A histidine on a short helix sits at the heart of this site, with an aspartate beside it and strands carrying a threonine, a proline and a tyrosine nearby. The target is a bacterial polymerase/histidinol phosphatase N-terminal domain-containing protein, and its partner is an 84-residue helical minibinder. Every structure and outcome here is computed, and none has been confirmed by experiment.

Target sequence: MMLKGQLHTHTTCSDGNLTPQEVADVYTGMGFDFLAFTDHDHLLKASYRETIAAVRSELLIFFGVELTVPCSKGYVHVSRIEGERERLHIFNHPADCGLPLRETLRCIAEVAERFPLDTVEATSHGFPTPLFDIPGIGYPRVAADDSHDRSSCGRGWVEVDSAREKDAIILAIREGRFQNGHAGRSAASSGNRESLVQFV

Starting binder: GRRARERARRRRAIERFAERSRKPAEAMSDPELELRDRVAAHLFEVVIGSDDLELLREAHDALAADPDFAGAARVVARRIDELE

A model of the two together, with the target as the first chain:
Amino acid sequence: MMLKGQLHTHTTCSDGNLTPQEVADVYTGMGFDFLAFTDHDHLLKASYRETIAAVRSELLIFFGVELTVPCSKGYVHVSRIEGERERLHIFNHPADCGLPLRETLRCIAEVAERFPLDTVEATSHGFPTPLFDIPGIGYPRVAADDSHDRSSCGRGWVEVDSAREKDAIILAIREGRFQNGHAGRSAASSGNRESLVQFV
Amino acid sequence: GRRARERARRRRAIERFAERSRKPAEAMSDPELELRDRVAAHLFEVVIGSDDLELLREAHDALAADPDFAGAARVVARRIDELE
């Protein structure tokens, strides 16, 4: 069963402009099946988990955080998304490091020594980053929004082949049983003969 | 050299934050709160990549003294734990 999911969002719990409830409502209206909250770890209050737990939604809601992780070139962001027993670790927006690919791969390797990395983001602010969406990254590559306001929602997502359960979704993503979706394909590509290959 | 410049930059960031946090938040105007928040963000950005335990402990103590920055203090504390 193919489930449409958003793996990277920010709310008023950190530096986003929408409350967690508003974010859930936006993605419900876009036909999503699941959503992860991944607010910046250093901006969170003690009430963060309770605030996310209070969201009422038809979506399957994952609790998560975007961790600030040091590396040799400063810091990078890694999302940790919680299932019931599984956790998903995503190295976010490698293109935003502003480094050549080789140095970026070194940062990914440094982080992998401290976190059990599962995936790497193939997007920056929801837009594809083809120079960093290559097999040489060495991990499955996910599309996500990194949303901060209404206009940045729904640019990139995953379509996961899984049962509708948190741990099953995490395992499917870790094993690469997903495809990426991009809004430019949906909105601009009616009649596109090359299928999804053009957008990944 | 470069190490000395980075250490000086980081120490200055701690001092600027500590100066801004002497005044209680409820006594600050909106522009003062915005400046405090930007000074705190700068401090966090420049110290989180450091491996200097003494500097990290000073940054942690400064952030932890202000409850509005408990989250940043917690992340710095985790970095300290990783280095120890």

On binder helix 2, Phe44 rests against target His42 and Thr68, Ile48 against Thr68 and Tyr75, and Glu45 against Tyr75. On helix 4, Ala72 and Arg74 hydrogen-bond to the target backbone, Val75 covers target Asp41 and His42, and Arg79 and Glu82 approach target Arg114. Each trial makes a substitution in the parent sequence, meaning the best binder so far, and is judged against it.

Trial 1 changes arginine 79 to glutamate and is predicted to diminish binding. The arginine lies against target Pro70, close to the like charge of target Arg114. Reversing its charge looks sensible on paper, yet the variant has no reliable pose, so its contacts offer no explanation.

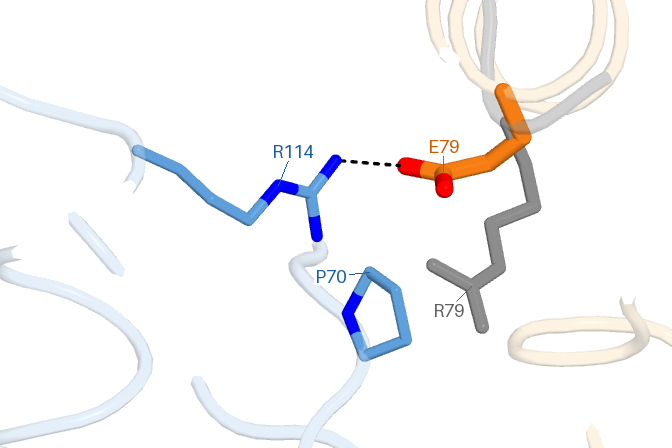
Arginine 79 to glutamate, with the old side chain gray, the new one orange, and target Pro70 and Arg114 blue. Each close-up shows one of several predicted models, with close polar atoms joined by dashes; some don't hold up in repeat predictions, and the text doesn't count them.

In trial 2, valine 75 to lysine, the modelled interface deteriorates sharply. The compact valine fits against target Asp41 and His42, whereas the lysine variant cannot be placed with confidence. A long, charged chain probably lacks room here, even with an aspartate nearby.

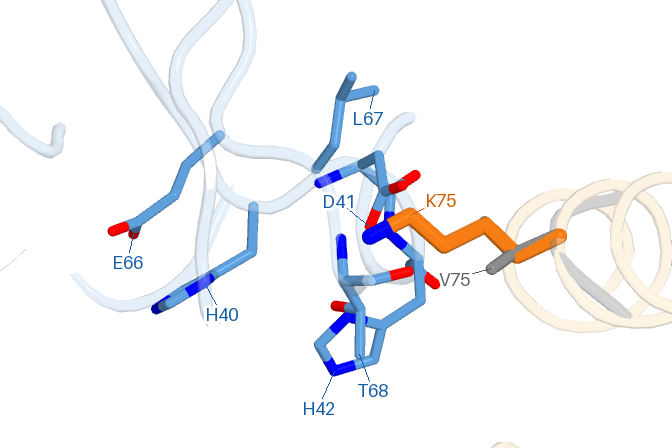
Valine 75 to lysine, overlaid on the parent pose among target His40, Asp41, His42, Glu66, Leu67 and Thr68.

Isoleucine 48 to glutamate, trial 3, is predicted to be severely damaging. Isoleucine offers a nonpolar surface to target Thr68 and Tyr75. With glutamate the docking becomes uncertain, plausibly because a carboxylate would have to shed water without gaining a positive partner.

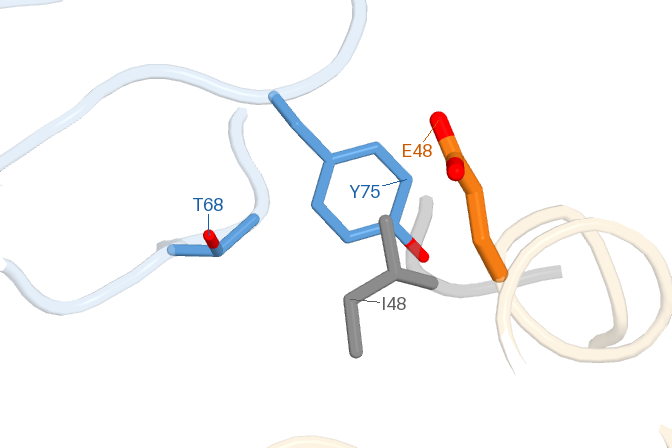
Isoleucine 48 to glutamate, beside target Thr68 and Tyr75.

Trial 4, arginine 79 to leucine, gives a variant predicted to bind far worse. Leucine removes the positive charge near target Arg114 and might seem a good match for target Pro70, but no dependable complex emerges. Apparently, removing that charge is not enough.

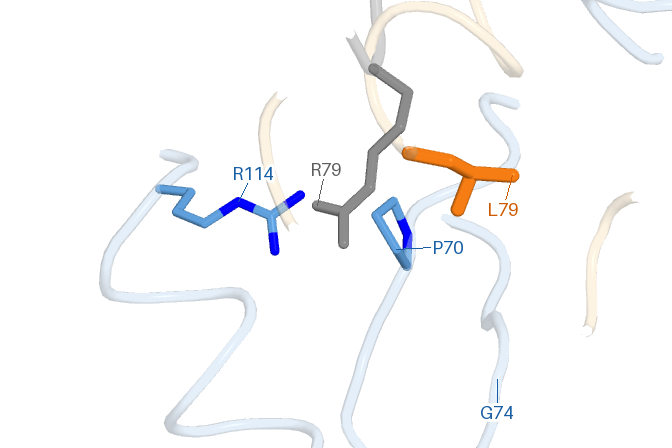
Arginine 79 to leucine, with target Pro70, Gly74 and Arg114.

Changing phenylalanine 44 to leucine in trial 5 is predicted to diminish binding greatly. The ring spans target His42 and Thr68, and without it the binder's placement is unresolved. Leucine is still hydrophobic, which suggests that the ring's size or flatness matters.

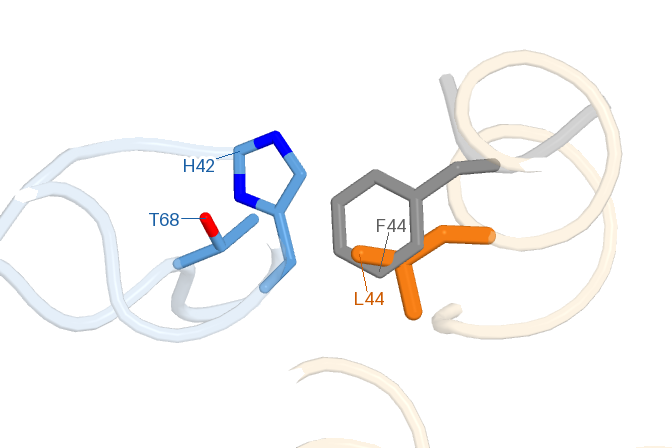
Phenylalanine 44 to leucine, next to target His42 and Thr68.

Trial 6 takes phenylalanine 44 to arginine, and the modelled interface deteriorates badly. The packing against target His42 and Thr68 gives way to an uncertain pose. Arginine has a flat end group, but its charge and flexible stem likely make it a poor stand-in.

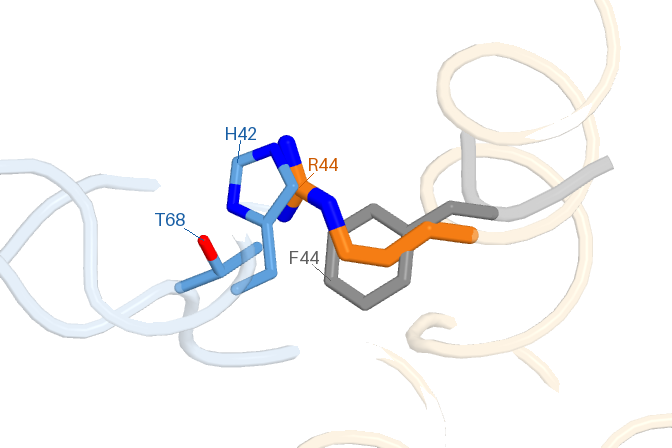
Phenylalanine 44 to arginine, superimposed on the parent pose by target His42 and Thr68.

Arginine 79 to histidine, in trial 7, is predicted to boost binding. Histidine keeps the contact with target Pro70 and removes the like-charge pairing with target Arg114, although binder Glu45 loses its contact with target Tyr75. Given the leucine result, the benefit may depend on a compact, polar ring as well as reduced charge. This variant becomes the parent sequence.

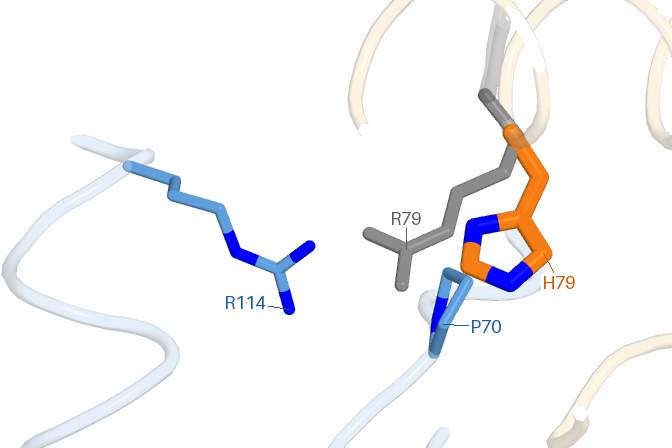
Arginine 79 to histidine, near target Pro70 and Arg114.

With phenylalanine 44 to serine, trial 8, the design is predicted to bind much worse. No convincing pose remains, and the small, polar serine presumably cannot cover target His42 and Thr68 as the ring does.

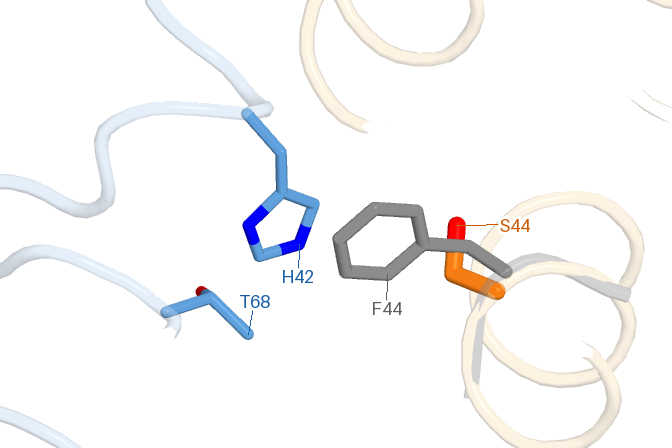
Phenylalanine 44 to serine, laid over the parent pose with target His42 and Thr68.

Trial 9, alanine 72 to valine, is predicted to be highly damaging. Ala72 makes a backbone-to-backbone hydrogen bond with target His42, and the variant has no trustworthy placement. Valine has the same backbone groups, so its branched side chain may obstruct the close approach or disturb the binder's helix.

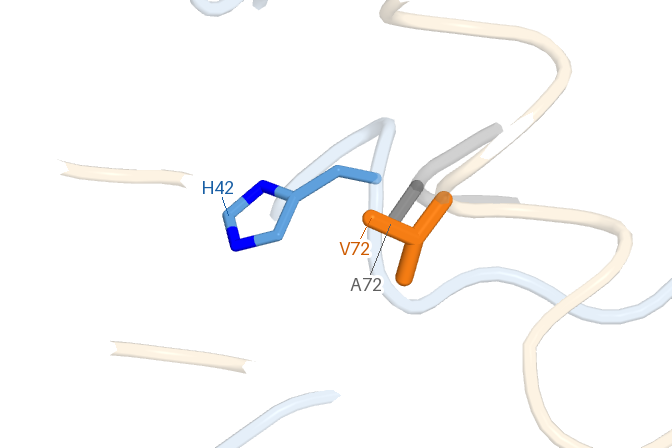
Alanine 72 to valine, overlaid on the parent pose beside target His42.

In trial 10, phenylalanine 44 to methionine is predicted to diminish binding steeply. Methionine is large and nonpolar, yet it yields no secure arrangement against target His42 and Thr68. Together with leucine, arginine and serine, this points to a need for a rigid aromatic face.

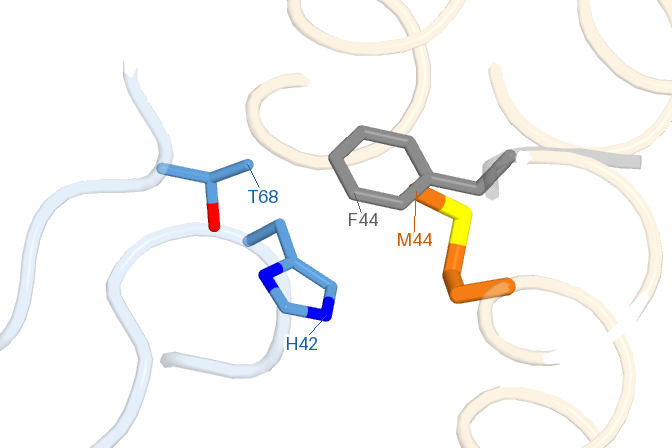
Phenylalanine 44 to methionine, with target His42 and Thr68.

Trial 11 converts valine 75 to arginine, and the variant is predicted to bind far worse. Valine's fit against target Asp41 and His42 is replaced by a doubtful pose. As with lysine, the likely trouble is too much length and charge in a confined spot.

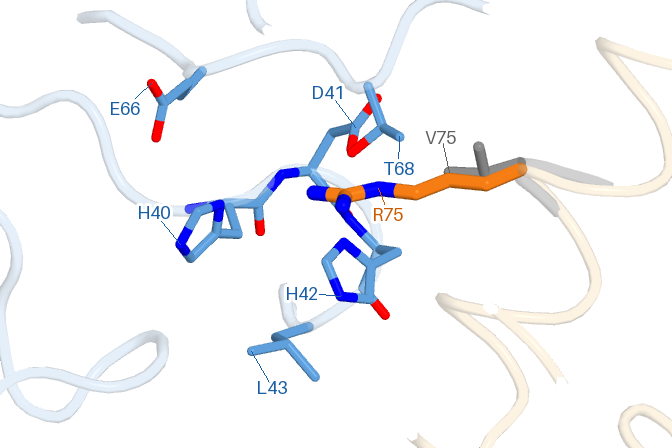
Valine 75 to arginine, superimposed on the parent pose amid target His40, Asp41, His42, Leu43, Glu66 and Thr68.

Alanine 70 to glutamate, trial 12, is predicted to be advantageous. The alanine, on helix 4, has no consistent target contact, and the glutamate only grazes Ala46 in a target loop. So light a touch hardly explains the gain, though longer-range attraction to target Lys45 is conceivable. Glu70 joins His79 in the parent sequence.

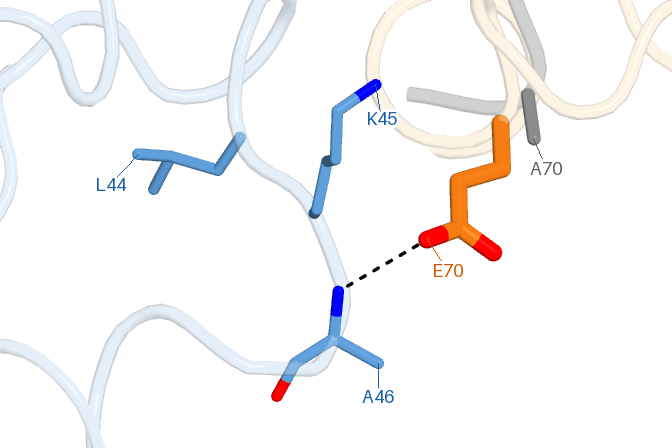
Alanine 70 to glutamate, alongside target Leu44, Lys45 and Ala46.

When trial 13 changes histidine 79 to isoleucine, the modelled interface deteriorates. Both residues lie against target Pro70, but the salt bridge from binder Glu82 to target Arg114 disappears. Position 79 may therefore influence how its neighbour one helical turn away meets the target.

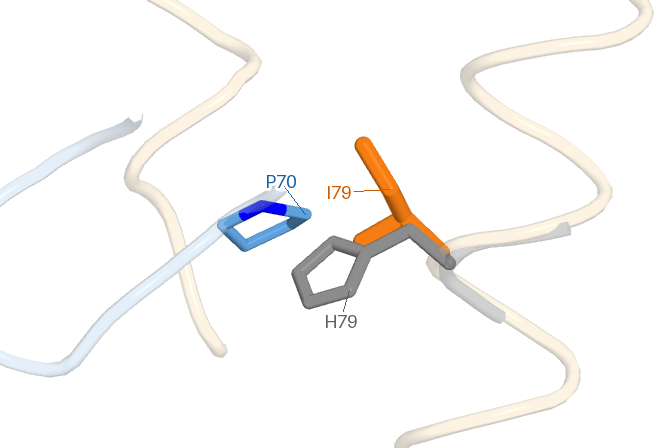
Histidine 79 to isoleucine, beside target Pro70.

Trial 14, glutamate 82 to threonine, is predicted to diminish binding. Glutamate pairs with target Arg114 from near the end of helix 4, while the shorter, neutral threonine makes no lasting contact. Losing that salt bridge is the simplest reading.

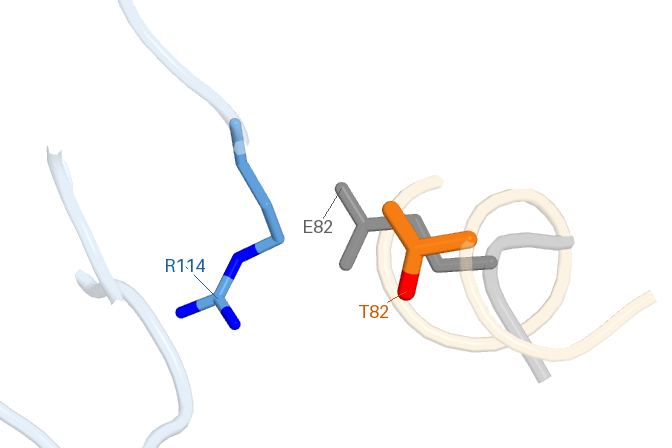
Glutamate 82 to threonine, with target Arg114.

In trial 15, alanine 41 to glutamate, the modelled interface improves. This helix 2 alanine does not consistently reach the target, but glutamate both hydrogen-bonds to target His42 and lies against it. It seems to add a polar anchor to a residue already held by binder Phe44 and Val75, and the substitution is kept.

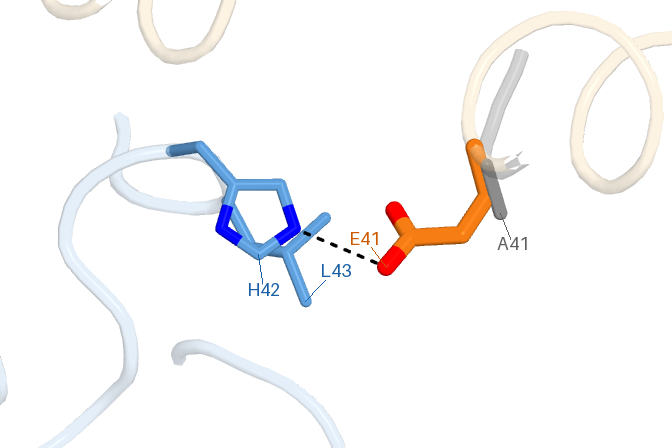
Alanine 41 to glutamate, near target His42 and Leu43.

The best design overall combines Glu41, Glu70 and His79, and is predicted to bind far better than the start: GRRARERARRRRAIERFAERSRKPAEAMSDPELELRDRVAEHLFEVVIGSDDLELLREAHDALAADPDFEGAARVVARHIDELE

Its interface is modelled with confidence. Binder Glu45 again touches target Tyr75, and binder Arg78 forms a salt bridge with target Asp41 and a hydrogen bond to the backbone of target Thr68. Neither Glu70 nor Glu82 of the binder makes a steady contact in this complex.

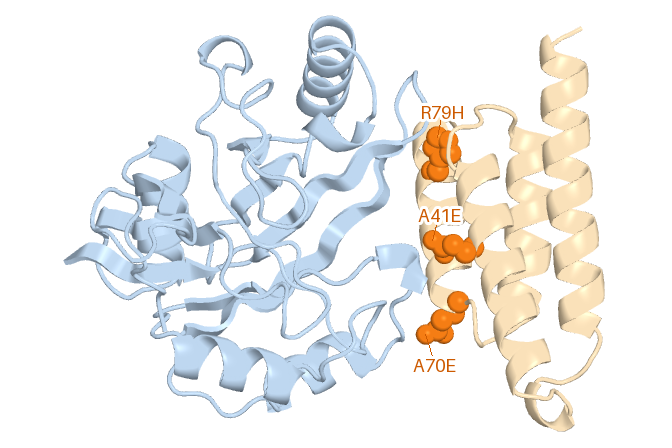
The whole final complex, with the target pale blue, the binder pale orange, and side chains that differ from the start as orange spheres.

The predictions favor a binder that surrounds target His42, with an aromatic ring at position 44, a compact nonpolar residue at 75, a small residue at 72 and a hydrogen-bonding glutamate at 41. Hydrophobic Ile48 suits target Thr68 and Tyr75, while binder Arg74 and Arg78 engage target Asp41, though neither arginine is varied here. Toward the edges, histidine is the best residue tried at 79, and glutamate is preferred over alanine at 70 and over threonine at 82. The predictions argue against long positive side chains at 75, an acid at 48, branching at 72, aliphatic or acidic residues at 79 and, most consistently, giving up the ring at 44.